Mutating a minibinder against a Streptosporangium carneum thioesterase

The binder covered a patch of the thioesterase where valine-rich strands and a tyrosine met proline-containing loops, with lysines and arginines around the rim. All structures and binding effects described here were computed, not measured.

Target: MSDTRRHVFLRAVRFADVDSQGHVNNVRFFDYLEDARLEMFHLDLHREGETPFSGLVVARHEIDYRRPLTFRADPVRVESWVTEIKPVKFTLGYEIRDDETTFVRARSVLVAYNVERATPRRLEQHELDYLGRFLIAA

Starting binder, 76 residues: SFLTKGRIRPPPESFEELEEFLRRENPRLLRRALRFMRERGVEPDDFLDAFNAAVNFHRGVKELLFRSMERFIDEN

Folding the sequences together gives this model.
């Protein structure tokens, strides 16, 4: 439907992610989500010569473990999109998947933060514009 | 130790809980927060999420949290 508005991050499944049962440990999936956010809000912008987000703090995660993910040579996709934008926060939706399987669905509430001053802040206009590129209306 | 006495536990799950906490612990901050939300268009649930982000950032230490929220109000 709005696949072009999803950010896509290719994430390797590392042997260290896998527990003794041969599956990615459920807690490891938070690292996958964090790596996707780093790519989306910092590294991609930096590579484009744009200003990265100066700081974000996760206020809440919700995560559903749909199918076990086993060790594999091929990376998985972490697909991320924006579901809601407010003056000081926004909500991300995520899927960790390949072409055939959704392994994880998740949501995060992210608060704009000024790390240097150690305080929440309003989203800046360039941040609102960037978030709008990934906004998928309900 | 002294850190446990100066920490918020558990974090508020609703604005009503946050309001009750601030009324008890820092009523001046509550009054400023309510005025800020009204005047700057920050919804109660958005303020709650900002507050809880600050709780997480400061590991629940009340003094740092209150200063952070005062700065948020003053600068935004």
């Amino acid at each position: 439907m709005s696949d072009t508005r999803r950010h896509v991050f290719l994430r390797a499944v590392r042997f260290a992610d896998v527990d003794s049962q041969g599956h990615v440990n459920n807690v490891r999936f938070f690292d996958y989500l964090e790596d996707a956010r780093l790519e989306m809000f910092h590294l991609d912008l930096h590579r484009e010569g744009e200003t990265p987000f100066s700081g974000l703090v996760v206020a809440r995660h919700e995560i559903d473990y749909r199918r076990p993910l086993t060790f594999r040579a091929d990376p998985v996709r972490v697909e991320s999109w924006v579901t809601e934008i407010k003056p000081v926060k926004f909500t991300l939706g995520y899927e960790i998947r390949d072409d055939e399987t959704t392994f994880v669905r998740a949501r995060s509430v992210l608060v704009a933060y000024n790390v240097e001053r150690a305080t929440p802040r309003r989203l800046e206009q360039h941040e609102l514009d960037y978030l709008g590129r990934f906004l998928i209306a309900a | 130790s002294f850190l446990t006495k100066g920490r918020i536990r558990p974090p508020p799950e609703s604005f009503e809980e946050l309001e009750e906490f601030l009324r008890r612990e820092n009523p001046r901050l509550l009054r400023r927060a309510l005025r800020f939300m009204r005047e700057r268009g920050v919804e109660p649930d958005d303020f709650l999420d900002a507050f809880n982000a600050a709780v997480n950032f400061h590991r629940g230490v009340k003094e740092l949290l209150f200063r952070s929220m005062e700065r948020f109000i003053d600068e935004n």

Each round mutated the binder and compared it with the baseline, the best design up to that point.

Round 1. A50E+F72I changed binder Ala50, which lay against target Pro120, and Phe72, which nestled among target Val88, Pro120 and Arg121. Computed binding went down sharply, and the model could not place the binder reliably. A charge beside the proline or the missing aromatic ring could have been responsible.

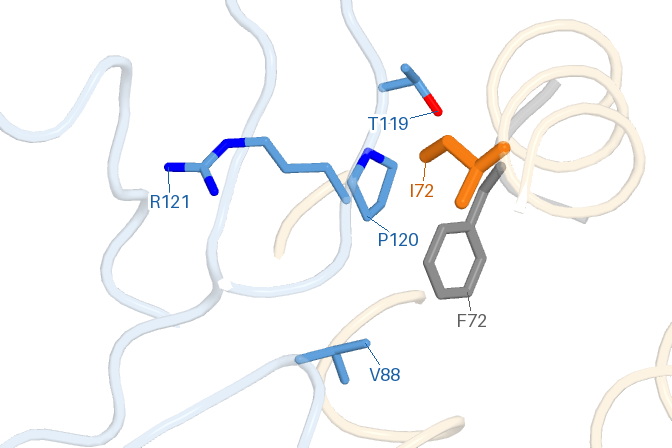
F72I overlaid on the baseline pose near target Val88 and Pro120, with the old side chain gray, the new one orange and target residues blue. Dashes in these pictures mark polar contacts in a single prediction; a bond that most other predictions lack is treated as absent in the text.

Round 2. V42F+R71K+F72R replaced Phe72 along with Val42, which grazed target Arg122, and Arg71, which hydrogen-bonded to the target's Arg117 backbone. The predicted loss was large, with no dependable pose. Arginine at 72 probably suited neither the nonpolar contacts nor the positive rim.

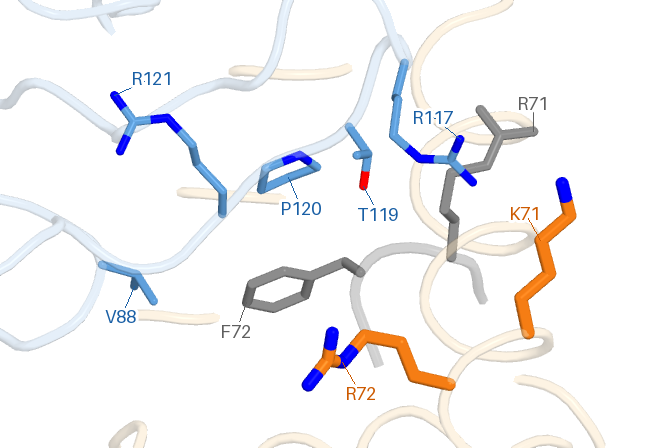
F72R and R71K overlaid on the baseline pose near target Arg117, Pro120 and Arg121.

Round 3. In R40V+D49L+A53L+F57M, the old Arg40 had a backbone hydrogen bond to target Arg122, and Asp49 a salt bridge to target Lys89. Binder Ala53 and Phe57 both touched target Tyr113. Predicted affinity fell. Leu49 reached target Ala59 and Val111 but gave up the salt bridge, Leu53 lost Tyr113, and Met57 touched only that tyrosine. The new greasy contacts apparently did not repay the lost polar ones.

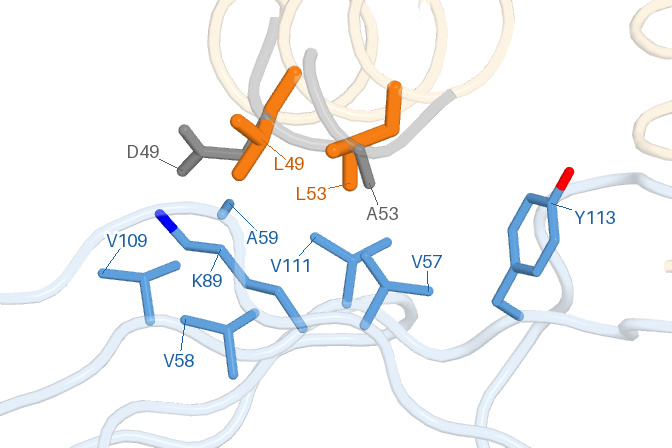
D49L and A53L with target Val57, Ala59, Lys89, Val111 and Tyr113.

Round 4. D46Y+A50L+S68V+R71K altered Ala50, Arg71, Asp46 (paired with target Lys89) and Ser68 (hydrogen-bonded to target Tyr113, Ala118 and Thr119). By the model, this variant was much less likely to bind, and its placement was uncertain. Tyrosine lacks the aspartate's charge and valine the serine's hydroxyl, so either could have mattered.

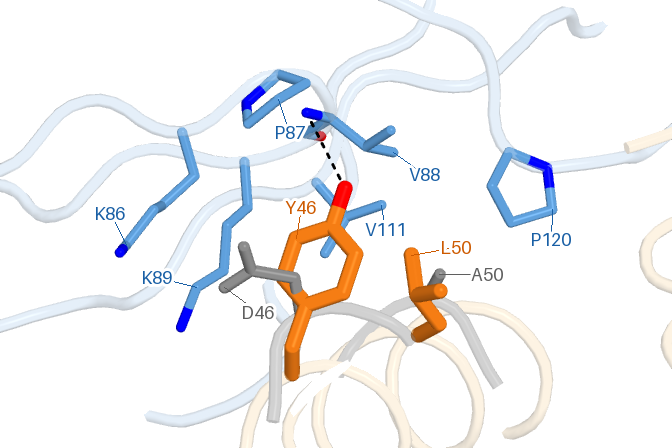
D46Y and A50L beside target Lys86, Lys89 and Pro120.

Round 5. M69W+N76Y enlarged Met69, which rested on target Pro120, and Asn76, which hydrogen-bonded to target Arg122. Computed binding was essentially unchanged, and the baseline stayed. Trp69 only brushed the proline, while Tyr76 still hydrogen-bonded to Arg122, suggesting some tolerance at both positions.

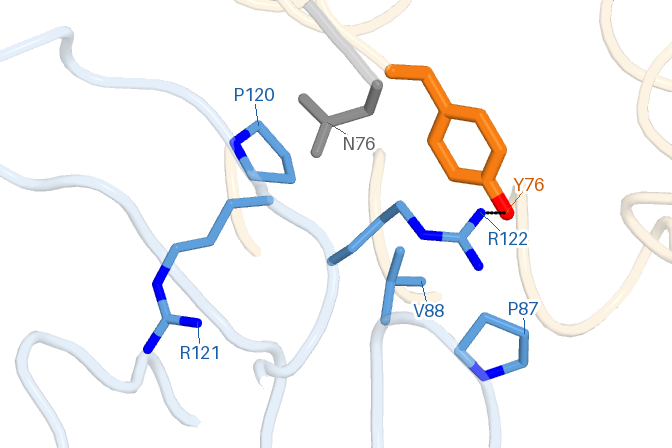
N76Y near target Arg121 and Arg122.

Round 6. D46S+F57I+F72E+E75Y changed Asp46, Phe72, Phe57 (against target Tyr113, Val115 and Ala118) and Glu75 (paired with target Arg117). The set was predicted to destabilize the complex severely, and no trustworthy pose emerged. Removing acids that faced the basic rim while putting one into a nonpolar site was a plausible cause.

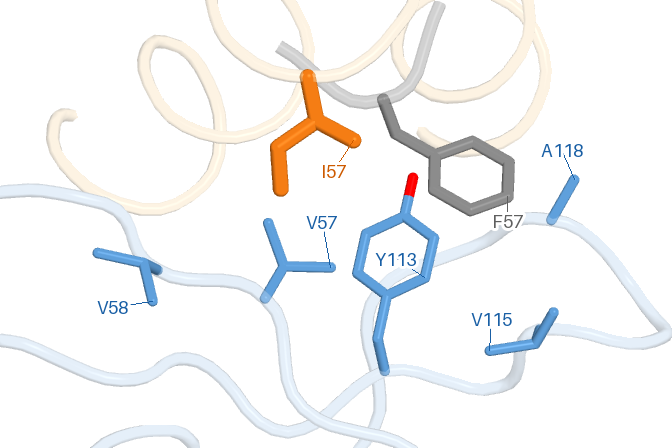
F57I overlaid on the baseline pose beside target Tyr113, Val115 and Ala118.

Round 7. D46W+A50V+S68L put larger hydrophobic residues at the binder's contacts with target Lys89, Pro120 and Tyr113, respectively. Predicted affinity fell steeply, leaving the binding mode unresolved. As in round 4, lost polar bonds or crowding may have been to blame.

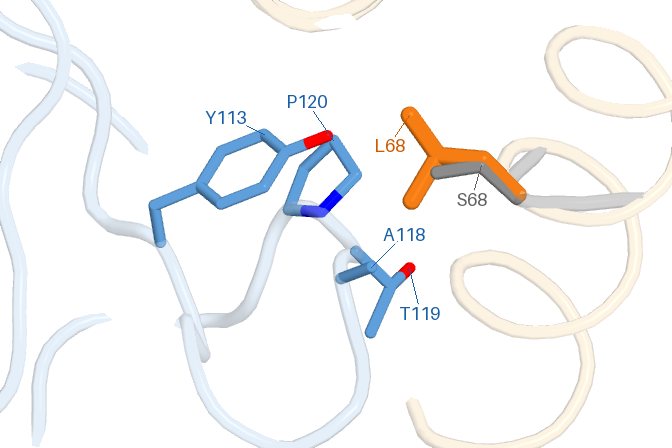
S68L overlaid on the baseline pose near target Tyr113, Ala118 and Thr119.

Round 8. H58Q+R71A+F72L replaced His58 and Arg71, hydrogen-bonded to the target backbone at Ala118 and Arg117, and Phe72 beside target Pro120. A large predicted loss followed, without a credible pose. Leucine may have been a poor substitute for the flat ring, though its effect was not isolated.

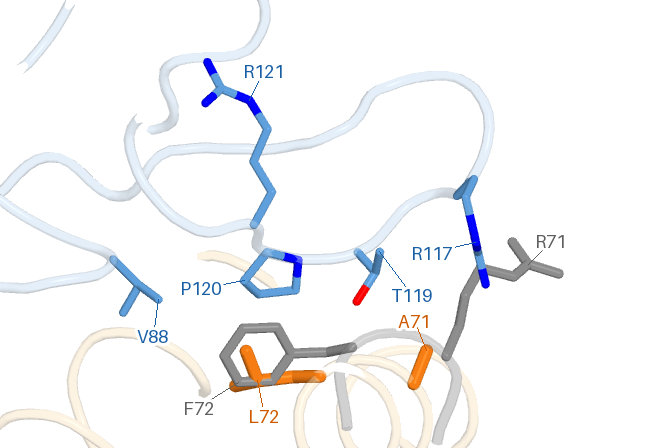
F72L and R71A near target Val88, Arg117, Thr119 and Pro120.

Round 9. R40F+D46E+D49L+F72L changed Arg40 near target Arg122, both aspartates paired with target Lys89, and Phe72. Computed binding dropped far below the baseline, and the pose was unreliable. D49L had still allowed docking in round 3, so suspicion fell more on the other mutations.

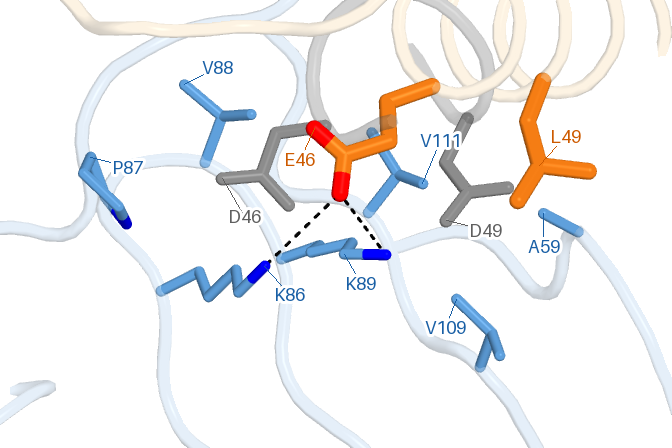
D46E and D49L near target Lys86, Lys89 and Val111.

Round 10. V42F+D46P+A50T+N76R altered Val42 and Asn76 near target Arg122, Asp46 at target Lys89, and Ala50 on target Pro120. The model found binding far less likely and settled on no convincing pose. Proline may have disturbed the binder's third helix, and Arg76 may have been repelled by the target's arginines.

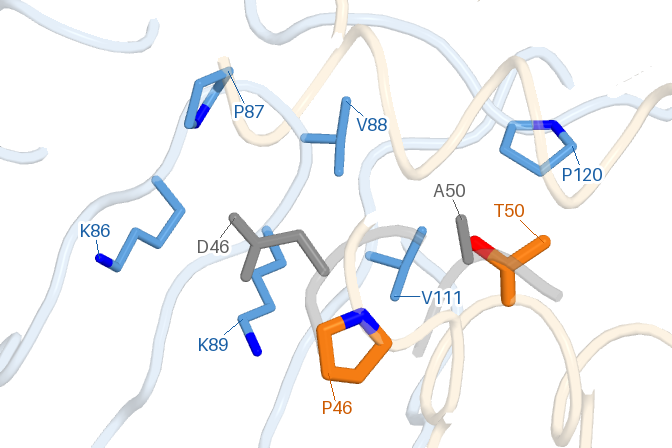
D46P and A50T overlaid on the baseline pose near target Lys89 and Pro120.

Round 11. D49E+M69W+F72M lengthened the acid facing target Lys89 and swapped Met69 and Phe72, both on target Pro120. Predicted affinity fell heavily, with no secure placement. M69W had been tolerated in round 5, which pointed toward the longer acid or, once more, the loss of Phe72.

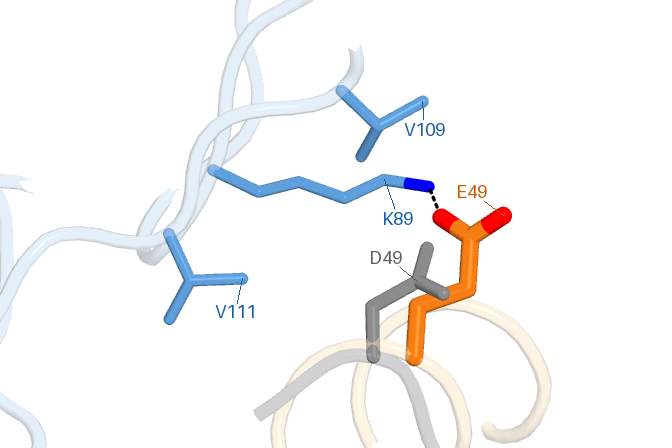
D49E with target Lys89, Val109 and Val111.

Round 12. G41S+D46Y+A54W changed Gly41, which skimmed target Pro87, Asp46 at target Lys89, and Ala54 on target Pro120. The complex was predicted to be strongly destabilized, and its geometry was uncertain. Tryptophan probably needed more room than the alanine left, and a salt bridge was sacrificed too.

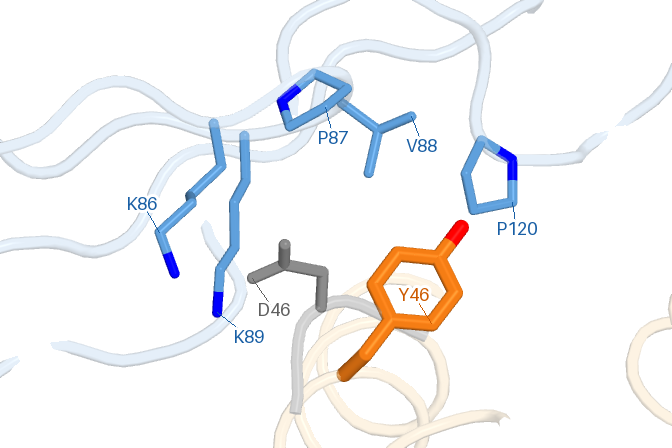
D46Y near target Lys86, Pro87 and Lys89.

Round 13. F57L+E75D trimmed Phe57, against target Tyr113, Val115 and Ala118, and Glu75, paired with target Arg117. Computed binding went up, making this the baseline. Leu57 traded Val115 for target Thr119, Asp75 kept the salt bridge, and binder Asp49 gained one to target Lys86. Smaller side chains of similar chemistry may have let the helices seat better.

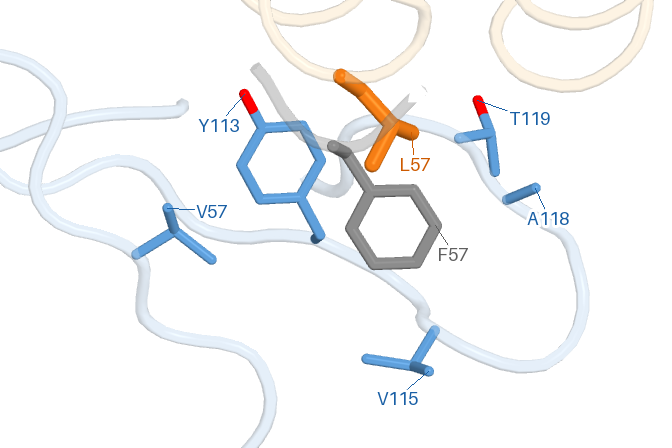
F57L among target Tyr113, Val115, Ala118 and Thr119.

Round 14. K5V+E13K+A53V+H58L changed Lys5 and Glu13, neither in steady contact with the target, plus Ala53, now on target Tyr113 and Pro120, and His58, hydrogen-bonded to target Ala118. This gave a predicted gain, and all four mutations were carried forward. The pose shifted, and Val53 contacted target Val57, Ala59, Val111 and Tyr113, while Leu58 hardly reached Ala118. Better filling of that nonpolar patch plausibly outweighed the lost hydrogen bond.

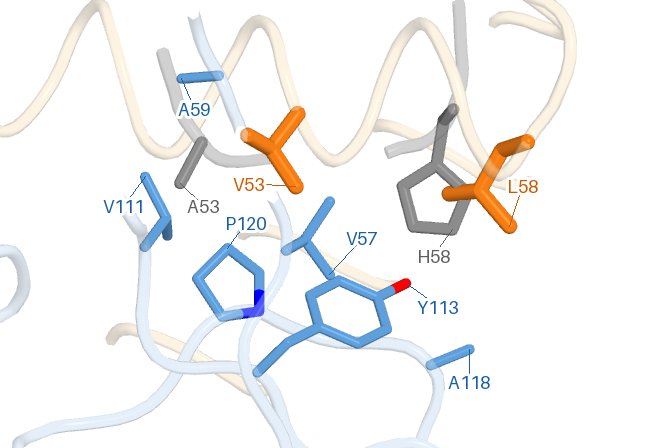
A53V and H58L with target Val57, Ala59, Val111, Tyr113 and Ala118.

Round 15. V42S+M69N put polar residues in place of Val42, now against target Val88, and Met69, at the edge of target Pro120. Binding became much less likely, by the model, with no reliable pose. Such modest contacts hardly explained it, although these side chains may also have supported the binder's fold.

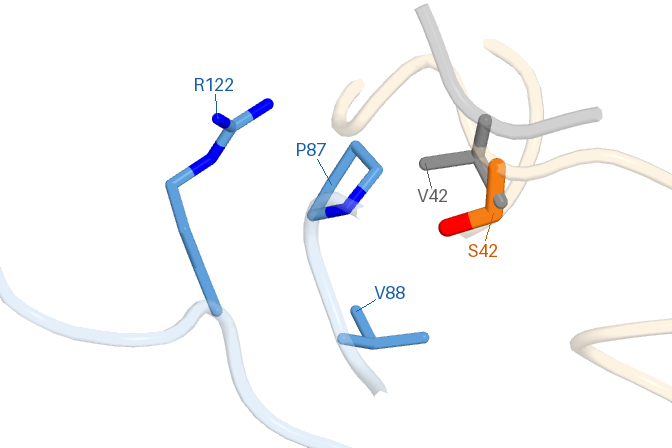
V42S near target Pro87, Val88 and Arg122.

Round 16. P12F+V42I+D74E changed Val42, on target Val88, along with Pro12 and Asp74, which had no lasting target contacts. Predicted affinity rose, and the variant became the baseline. Ile42 lay against target Pro87, Glu74 reached target Arg117, and binder Phe51 met target Pro120, while Phe12 made no steady contact. The longer acid and added packing could both have helped.

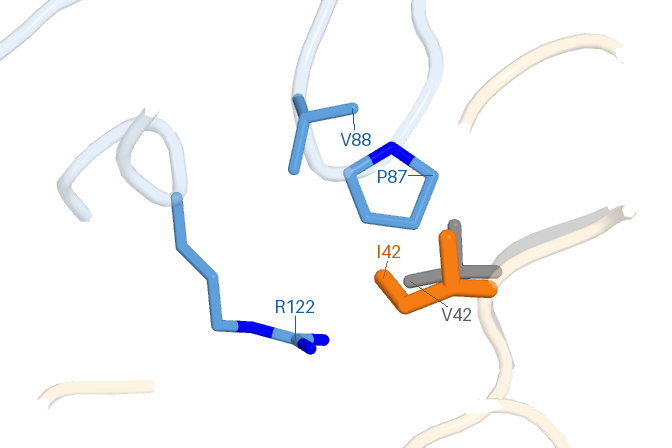
V42I beside target Pro87 and Val88.

Round 17. V53F+R71Q+N76W replaced Val53 on the target's nonpolar strand patch, and Arg71 and Asn76, hydrogen-bonded to the target backbone at Arg117 and Arg122. Computed binding went down drastically, and docking was inconclusive. Phenylalanine may have overfilled the site, consistent with the predicted loss when leucine sat there in round 3.

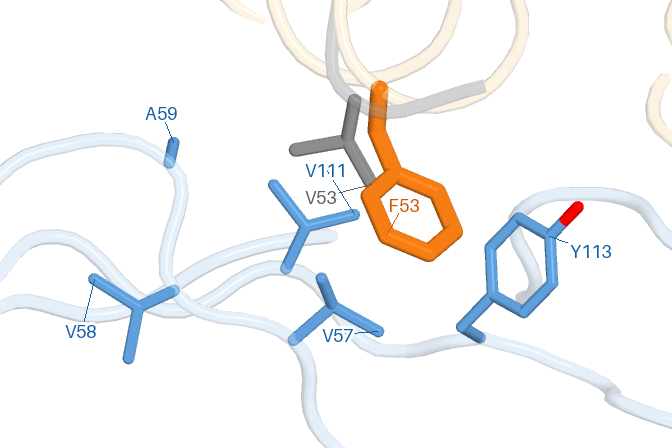
V53F overlaid on the baseline pose near target Val57, Ala59, Val111 and Tyr113.

Round 18. S1Q+E43D changed Ser1 and Glu43, loop residues with no steady hold on the target. Predicted affinity stayed about level, so neither mutation was kept. Asp43 formed a salt bridge with target Lys86, but an exposed ion pair may have been worth little.

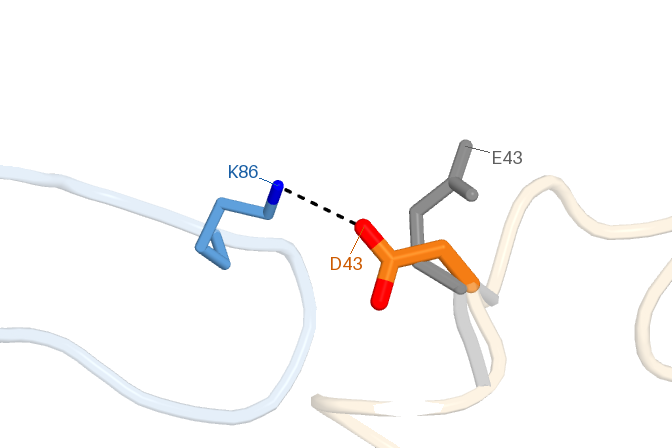
E43D with target Lys86.

The best design came from round 16, with a confidently modelled interface and a large predicted gain over the start. It carried K5V+P12F+E13K+V42I+A53V+F57L+H58L+D74E+E75D.

Its sequence: SFLTVGRIRPPFKSFEELEEFLRRENPRLLRRALRFMRERGIEPDDFLDAFNVAVNLLRGVKELLFRSMERFIEDN

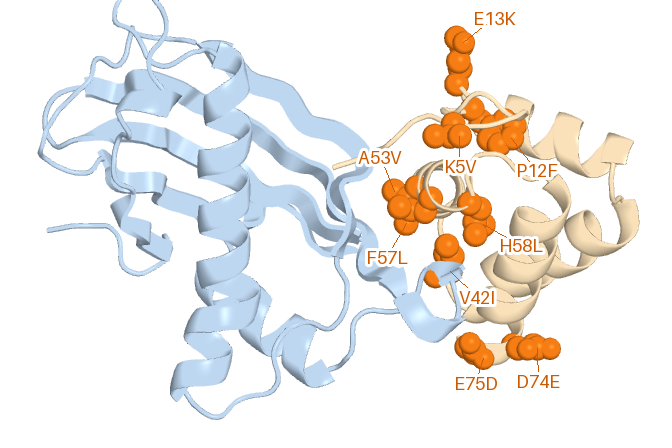
The final complex, with the target pale blue, the binder pale orange and side chains that differ from the start as orange spheres.

The predictions favored a closely fitted nonpolar center. On the binder, that meant valine at 53 and leucine at 57 against target Val57 and Tyr113, alanines at 50 and 54 and phenylalanine at 72 around target Pro120, and a branched hydrophobic residue at 42 by the target's Pro87 loop.

At the rim, they favored binder Asp46 and Asp49 facing target Lys89 and its basic neighbors, acids at 74 and 75 facing target Arg117, and Ser68 and Arg71 hydrogen-bonding along target Arg117 to Thr119.

The changes to avoid were extra bulk at binder positions 50 and 54, anything larger than valine at 53, and replacement of Asp46, Ser68, Arg71 or Phe72. Every variant that did so brought a predicted loss, though each carried other mutations, so the individual preferences remained inferences.